Redesigning a nanobody against a Sphingomonas cold shock protein

The target was a CspA family cold shock protein from Sphingomonas.

Target sequence: MLSGTVYFYHAASGFGVIRADKGGDDAFVHESALRGCGLDRLEPRQRVTYALRTDARGQTCAHDLKLCG

Starting nanobody, numbered sequentially along the chain: EVQLVESGGGLVQPGGSLRLSCAASGFILSSYFSAWYRQAPGKGRELVAGIFHDGEIVYADSVKGRFTISRDNAKNTLYLQMNSLRPEDTAVYYCAALRVLSRSSPEFISYWGQGTLVTVSS

Predicted complex (target, then binder):
Amino acid sequence: MLSGTVYFYHAASGFGVIRADKGGDDAFVHESALRGCGLDRLEPRQRVTYALRTDARGQTCAHDLKLCG
Amino acid sequence: EVQLVESGGGLVQPGGSLRLSCAASGFILSSYFSAWYRQAPGKGRELVAGIFHDGEIVYADSVKGRFTISRDNAKNTLYLQMNSLRPEDTAVYYCAALRVLSRSSPEFISYWGQGTLVTVSS
Repeated sequence: MLSGTVYFYHAASGFGVIRADKGGDDAFVHESALRGCGLDRLEPRQRVTYALRTDARGQTCAHDLKLCG
Repeated sequence: EVQLVESGGGLVQPGGSLRLSCAASGFILSSYFSAWYRQAPGKGRELVAGIFHDGEIVYADSVKGRFTISRDNAKNTLYLQMNSLRPEDTAVYYCAALRVLSRSSPEFISYWGQGTLVTVSS
């Protein structure tokens, strides 16, 4: 599991971006991954844990998100 | 053919300015989240600034007040005006375009340029 901080979530576009801890790559988060975790949105600066998954088109995205409190 | 071609990188002294350009072809840039990323040596690729299809703009905290992103839809070109440059801004800067392909499943379209080097040093 990785950890990071929400950059933004843009509902009209259906995605957000998480800044990874320890200088890793920023991660995309699709709106469907939020619904699959019982979330309807993210807010900037929220702390999260997540896993990475590569979609069928090769894009690396965050899944299994949990708010860290 | 989809292409994103960055230009405008170079060597500049601290406190200086540069303007990056990204010419897009093969797709309508304004239909995508249009963004600049950067990658410093030994670090991951980070989002610097982006413009959504609806015109909303986001900036990384580290560049707010110093960098300005803009998009010229008639020229299908994305820009980054970088002012008050610091040594920590040294990186390869990438132009990117991203769009959600489906709202019901985690599918994206993303395009990336080859990058342009910005070096900030005395």

Nothing was measured in the lab; all structures and effects on binding are computed predictions.

The first round made the substitution His53Tyr in the nanobody's CDR2 loop, and predicted binding was about the same. Histidine lay against the target's Ala12 and Ser13 and hydrogen-bonded to the serine. Tyrosine touched both without that bond, which suggests the bond was dispensable with this ring in place. The starting design remained the running best.

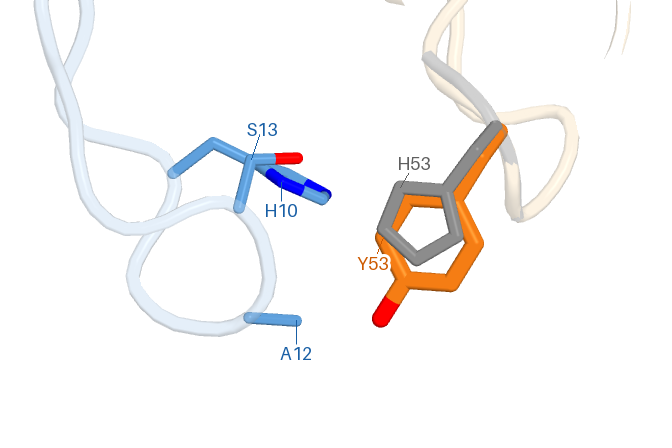
His53Tyr, with the old side chain in gray, the new one in orange and the target's His10, Ala12 and Ser13 in blue. Only one of the repeated predictions is pictured each time, with dashes for its possible hydrogen bonds; only those that persist from model to model count as bonds in the text.

Leu98Phe, in CDR3, also left the prediction essentially unchanged. Leucine reached both Phe15 and Phe28 on the target's strands, whereas phenylalanine met only Phe28, and other CDR3 residues lost contacts with the target's Gly14, Asp55 and Arg57. An extra ring beside an aromatic patch brought no evident benefit, so leucine stayed.

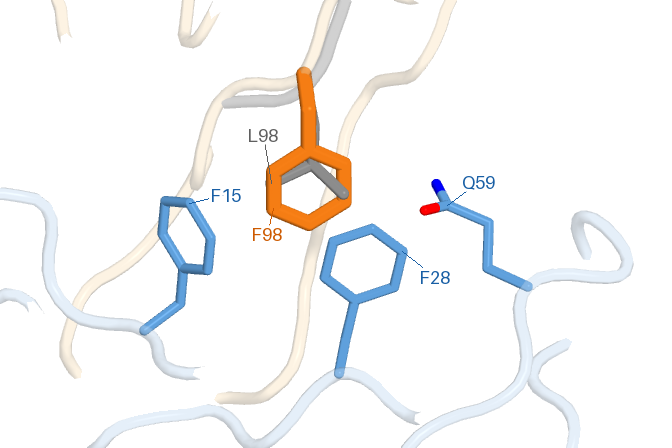
Leu98Phe beside the target's Phe15, Phe28 and Gln59.

Round three tried Ser102Asp in CDR3, which the calculation neither favored nor disfavored. Both residues hydrogen-bonded to the target's His30 through their backbone, an interaction that needs no particular side chain. Serine was retained.

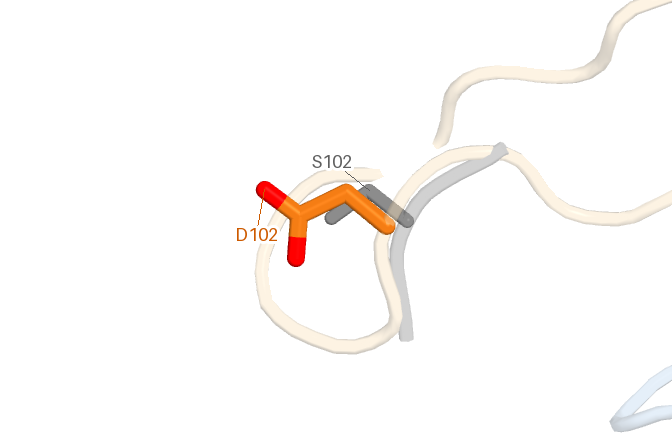
Ser102Asp, with no target residue near enough to be drawn.

Val100Ile, in the same loop, gave a better predicted binder and became the running best. Isoleucine sat against the target's Gly14, Phe15 and His30, just as valine had, although the binder's Leu101 lost touch with the target's Arg57. Isoleucine keeps valine's branch near the backbone and adds a carbon, so it probably filled the same space more snugly.

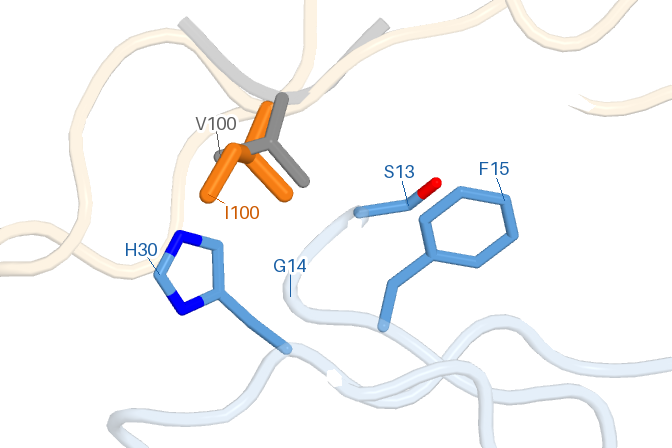
Val100Ile among the target's Ser13, Gly14, Phe15 and His30.

With Glu107Asp in CDR3, predicted binding held level. Glutamate had only skimmed the target. The shorter aspartate hydrogen-bonded to the backbone of the target's Ala56, and the binder's Ile109 settled against the target's Arg57, but the new carboxylate lay near the target's negatively charged Asp55. Gain and repulsion may have cancelled, and the substitution was set aside.

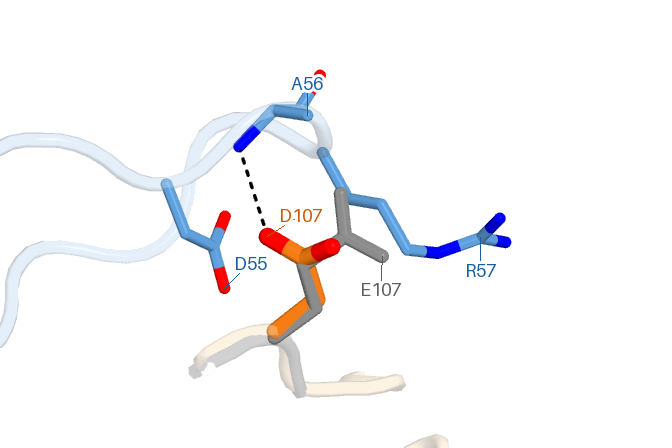
Glu107Asp next to the target's Asp55, Ala56 and Arg57.

Round six introduced Phe33Pro in CDR1, and predicted binding was weaker. Phenylalanine had spanned the target's Phe8 and Phe15, while proline reached only Phe15. The binder's His53 also lost its hold on the target's Ala12 and Ser13. Removing the aromatic ring likely left a gap, and proline's constrained backbone may have disturbed the neighboring loop. Phe33 stayed.

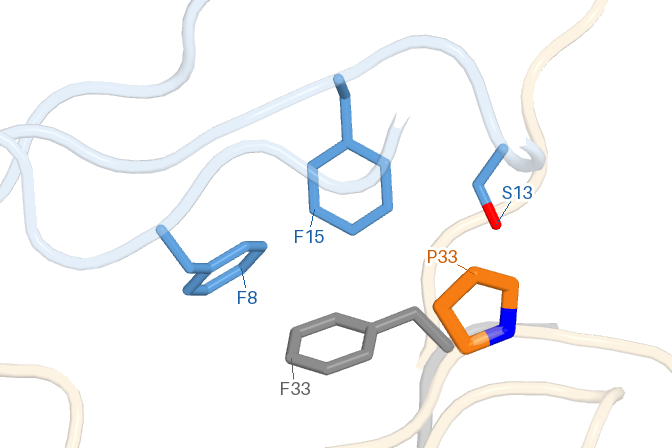
Phe33Pro with the target's Phe8, Ser13 and Phe15.

Leu98Asn, Arg103Gln, Ser105Glu and Phe108Pro went into CDR3 together, producing a far poorer predicted binder that was discarded. Asn98 kept the target's Phe28 but lost Phe15. Gln103 gave up arginine's salt bridge to the target's Glu31 and its hydrogen bonds to Ala11, Ala12 and Arg35. Glu105 lost the backbone bond to the target's His30, and Pro108 hardly reached a surface that phenylalanine had covered broadly. Both nonpolar and polar contacts suffered, and no single substitution can take the blame.

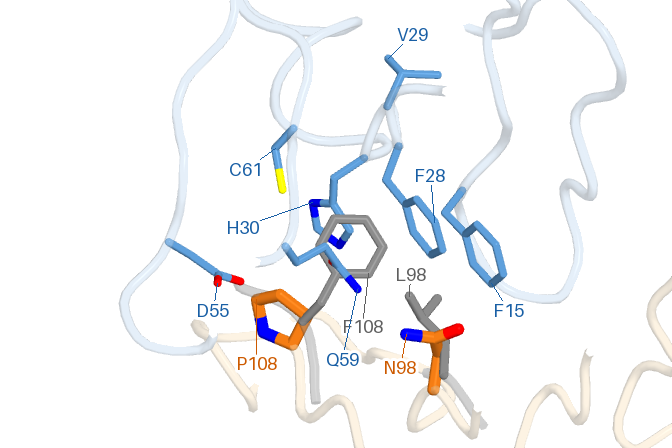
Phe108Pro and Leu98Asn near target residues including Phe15, Phe28, His30 and Gln59.

Phe52Trp in CDR2 made no appreciable difference to predicted binding. The larger ring kept the target's His10 and Phe15 and traded Phe8 for Ser13. Meanwhile the binder's Phe33, Glu56 and Leu98 lost contact with the target's Phe8, His10 and Phe15, respectively. The site seemed to accommodate tryptophan by rearranging, with nothing gained overall, and phenylalanine was kept.

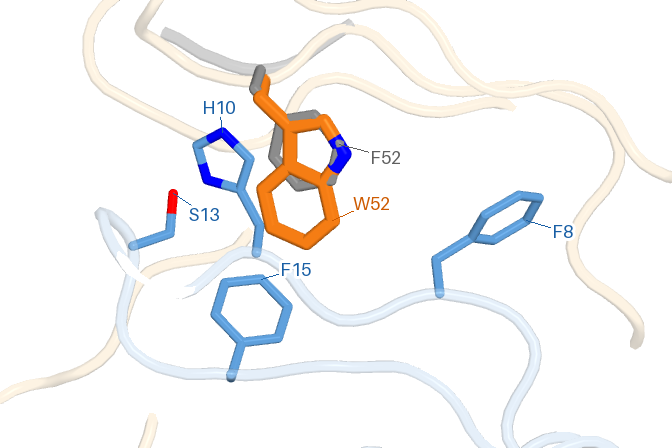
Phe52Trp alongside the target's Phe8, His10, Ser13 and Phe15.

In round nine, Ile100Asn was disfavored by the calculation. Asparagine replaced isoleucine's close fit against the target's Gly14, Phe15 and His30 with hydrogen bonds to His30 and the Ser13 backbone. The binder's His53 and Arg103 also lost hydrogen bonds to the target loop running from Ala11 to Ser13. A polar amide must shed water to enter an interface, and its new bonds probably did not repay that cost and the lost packing. Isoleucine remained.

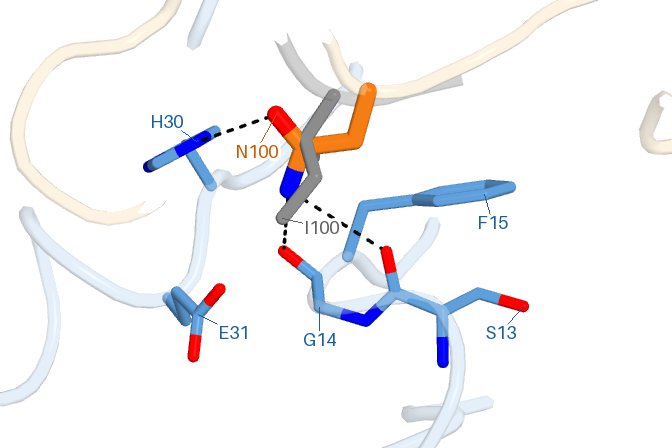
Ile100Asn amid the target's Ser13, Gly14, Phe15, His30 and Glu31.

Ile109Gln in CDR3 yielded a predicted binder on a par with the running best and was not adopted. Isoleucine only grazed the target's Arg57, and glutamine had no lasting partner, though the binder's Leu101 regained contact with that arginine. So peripheral a position apparently had little need for a nonpolar side chain.

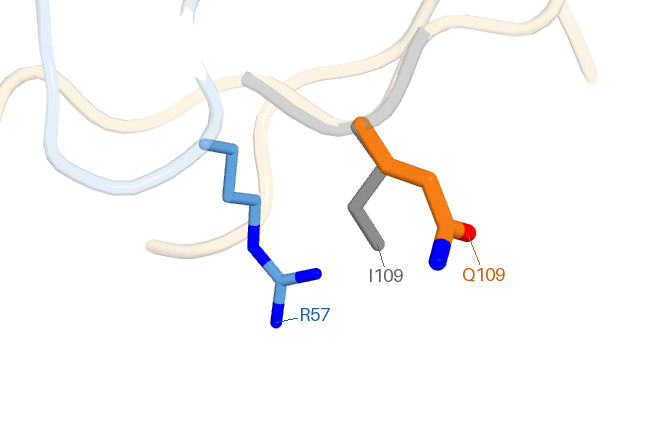
Ile109Gln near the target's Arg57.

Next came Phe108Gly in CDR3, which weakened predicted binding. The phenylalanine ring had nestled among the target's Phe15, Phe28, His30, Gln59 and Cys61, while its backbone hydrogen-bonded to Asp55 and Arg57. Glycine retained only a glancing contact with that arginine. Made alone, this substitution showed that Phe108 mattered to the prediction, probably by covering the aromatic patch and perhaps by steadying the loop. The ring was kept.

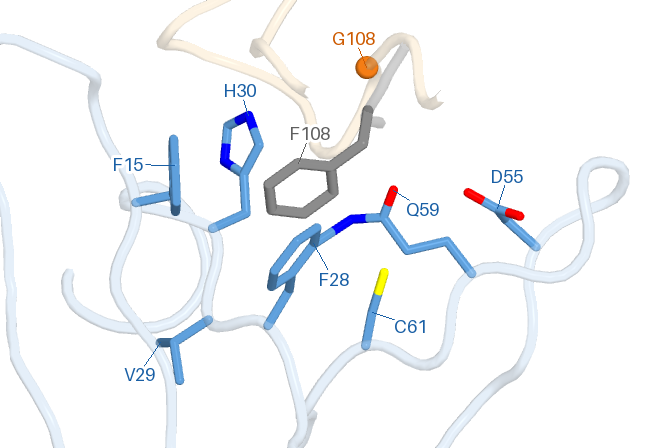
Phe108Gly with target residues including Phe15, Phe28, His30, Gln59 and Cys61.

Round twelve made Val58Phe in CDR2, and predicted binding was stronger. Valine had touched only the target's Phe8, but phenylalanine extended to Tyr7 as well. Covering these adjacent aromatic residues plausibly buried more nonpolar surface, enough to outweigh a lost contact between the binder's Phe52 and the target's Phe15. The running best now carried Phe58 and Ile100.

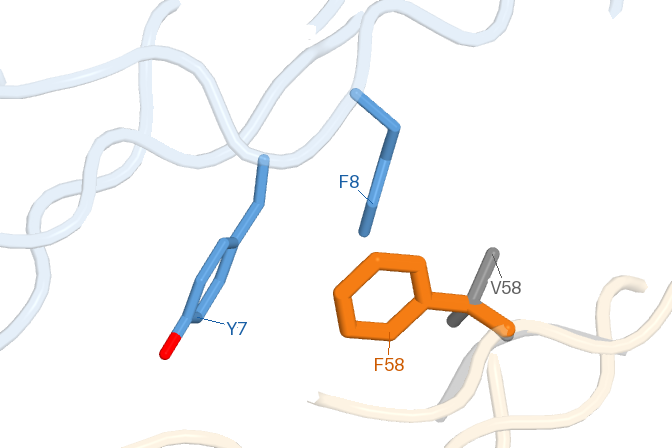
Val58Phe beside the target's Tyr7 and Phe8.

The combination of Phe58Ile, Ile100Leu, Arg103Asn and Ser105Gln was heavily disfavored by the calculation. Ile58 no longer reached the target's Tyr7. Asn103 kept a backbone bond to the target's Arg35 but lost the Glu31 salt bridge and the bonds to Ala11 and Ala12. Leu100 and Gln105 preserved their predecessors' contacts, and other contacts came and went elsewhere. The losses at binder positions 58 and 103 are plausible causes, though this round could not separate them or clear the other substitutions. None was carried forward.

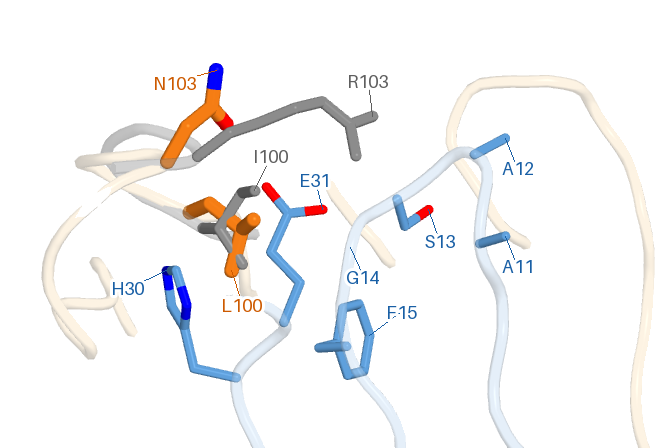
Arg103Asn and Ile100Leu with target residues including Ala11, Ala12, Phe15, His30 and Glu31.

After Ile109Leu, predicted binding stood about where it had been, and so the running best was unchanged. Leucine brushed the target's Arg57 as lightly as isoleucine did, and the binder's Leu101 again came up against that arginine. Shape seemed to matter as little here as polarity had.

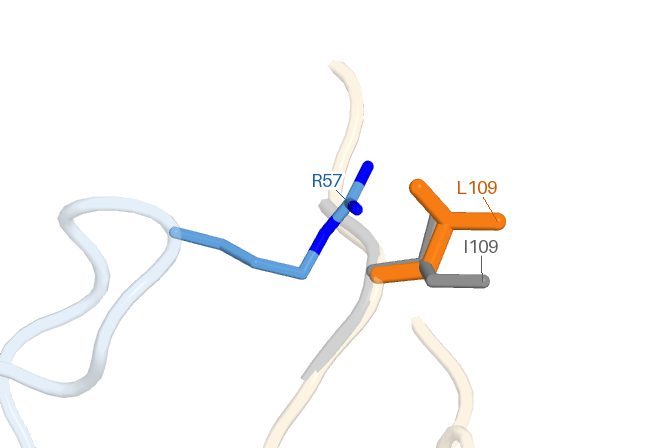
Ile109Leu next to the target's Arg57.

Round fifteen repeated Glu107Asp, now with Phe58 present, and the calculation was again indifferent. Glutamate rested against the target's Asp55 in this design, and aspartate put its charge close to the same residue. Shortening the side chain still left an acid beside an acid, which may be why little changed. Glutamate stayed in the running best.

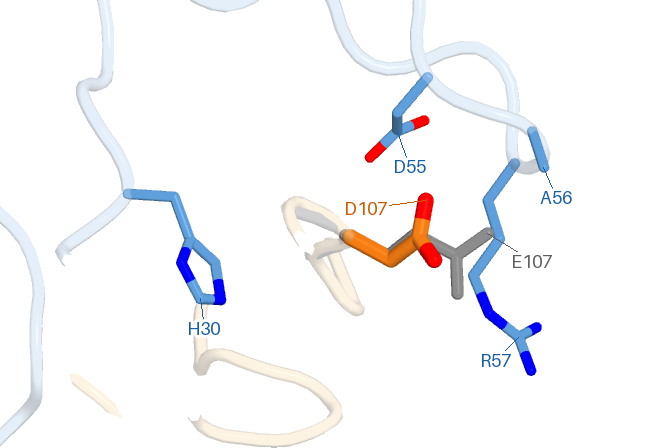
Glu107Asp with the target's His30, Asp55, Ala56 and Arg57.

Ser105Val in CDR3 made neither a better nor a poorer predicted binder and was left out. The hydrogen bond to the target's His30 came from the backbone and survived the swap, suggesting that serine's hydroxyl contributed little.

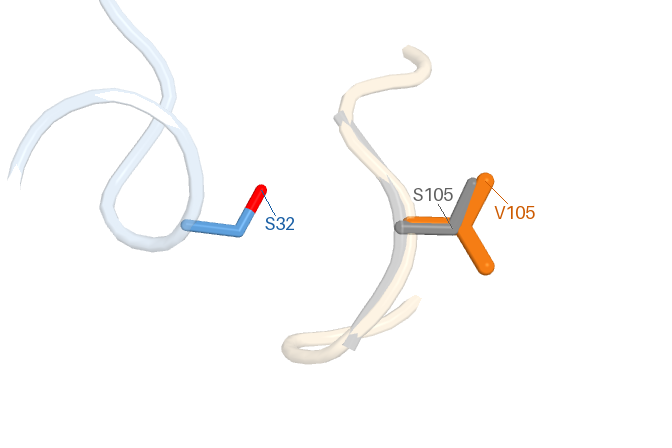
Ser105Val near the target's Ser32.

With Ile100Tyr, predicted binding became much weaker. Tyrosine hydrogen-bonded to the backbone of the target's Gly14 and Glu31 and still touched His30, but it lost Phe15. The binder's Leu98 also parted from the target's Phe15, and its Arg103 lay less closely against the target's Glu31. The long ring was probably too bulky for the space and unsettled its neighbors, so the running best kept isoleucine.

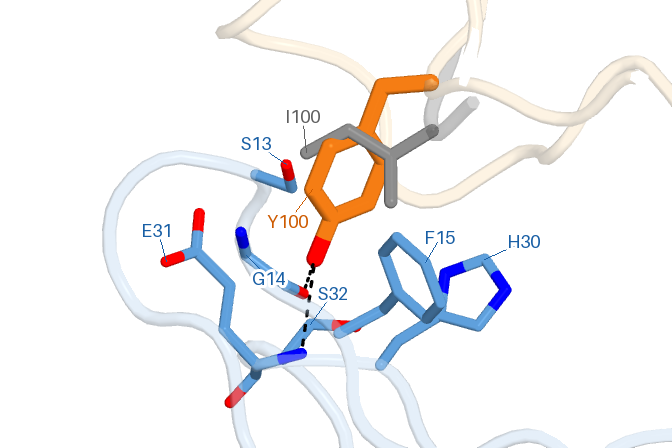
Ile100Tyr among target residues including Gly14, Phe15, His30 and Glu31.

Round eighteen combined Leu98Val, Glu107Asp, Ile109Leu and Ser110Thr in CDR3, and the calculation favored the result, which became the running best. Val98 still reached the target's Phe15 and Phe28. Asp107 leaned on the target's Arg57 while remaining near the like charge of Asp55, and Leu109 stayed peripheral. Thr110 kept serine's hydrogen bond to the target's Gln59 and, with an extra methyl group, also nestled against it. Against this, the binder's Tyr37 and Trp112 lost the target's Phe28, and Phe108 lost its backbone bond to the target's Arg57. Since the substitutions at 107 and 109 had been neutral alone, Val98 or Thr110 may have helped, but neither was tested singly and the effect could have been joint.

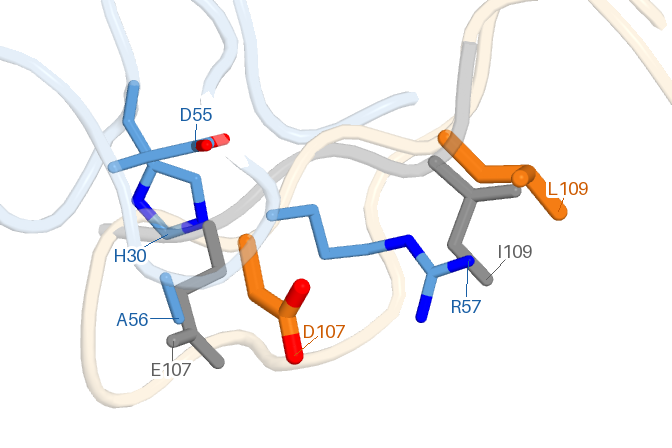
Glu107Asp and Ile109Leu beside the target's His30, Asp55, Ala56 and Arg57.

Ile100Tyr was then made in this altered loop, where it again gave a far poorer predicted binder and was dropped. Tyrosine contacted the target's Ser13, Gly14 and His30, but neither it nor the binder's Val98 reached the target's Phe15. Arg103 in the binder once more lost its close packing with the target's Glu31. The remodelled loop apparently had no more room for the ring than before.

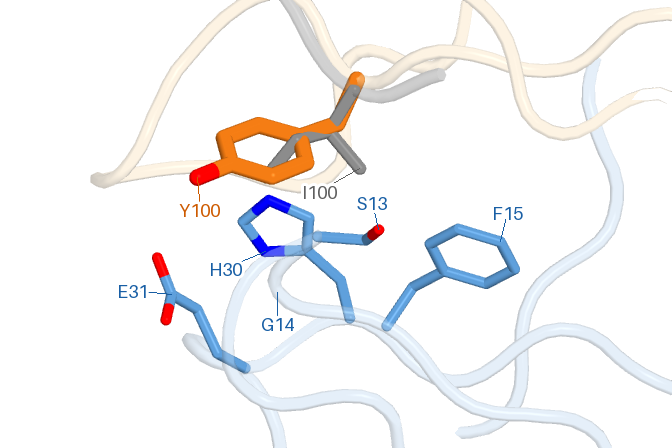
Ile100Tyr with the target's Ser13, Gly14, Phe15, His30 and Glu31.

The best design overall came from round eighteen and carried Val58Phe, Leu98Val, Val100Ile, Glu107Asp, Ile109Leu and Ser110Thr. It was a far better predicted binder than the starting nanobody, and its interface was modelled with confidence.

Final sequence: EVQLVESGGGLVQPGGSLRLSCAASGFILSSYFSAWYRQAPGKGRELVAGIFHDGEIFYADSVKGRFTISRDNAKNTLYLQMNSLRPEDTAVYYCAAVRILSRSSPDFLTYWGQGTLVTVSS

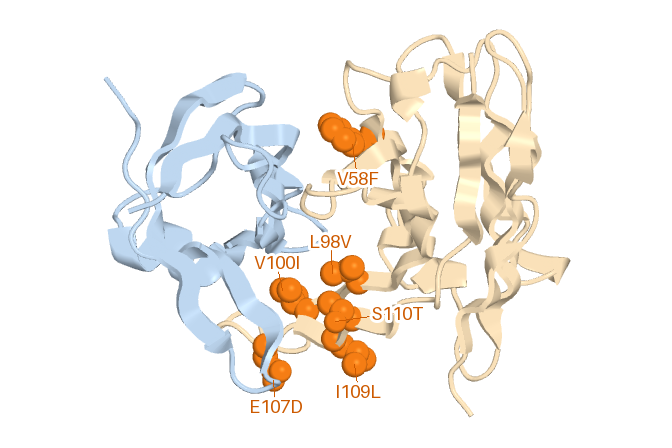
The whole final complex, with the target in pale blue, the binder in pale orange and side chains that differ from the start as orange spheres.

Taken together, the predictions favored covering the target's aromatic face, made of Tyr7, Phe8, Phe15, Phe28 and His30, with well-fitted nonpolar side chains. On the binder, that meant phenylalanine at 33, 58 and 108 and isoleucine at 100, each supported by a single substitution. Position 98 accepted several hydrophobic residues, with valine in the best design.

Around that core, the favored design kept Arg103 paired with the target's Glu31 and placed Thr110 against the target's Gln59, although the evidence for both came from grouped substitutions. Its Asp54 and Glu56 bonded to the target's His10, and framework residues 44 to 47 added further contacts, but none of these was varied. Binder positions 52, 53, 102, 105, 107 and 109 tolerated the single substitutions tried. The predictions argued against removing the rings at 33 or 108 and against a polar amide or a bulky tyrosine at 100, where new hydrogen bonds did not make up for a lost fit against the target's Phe15.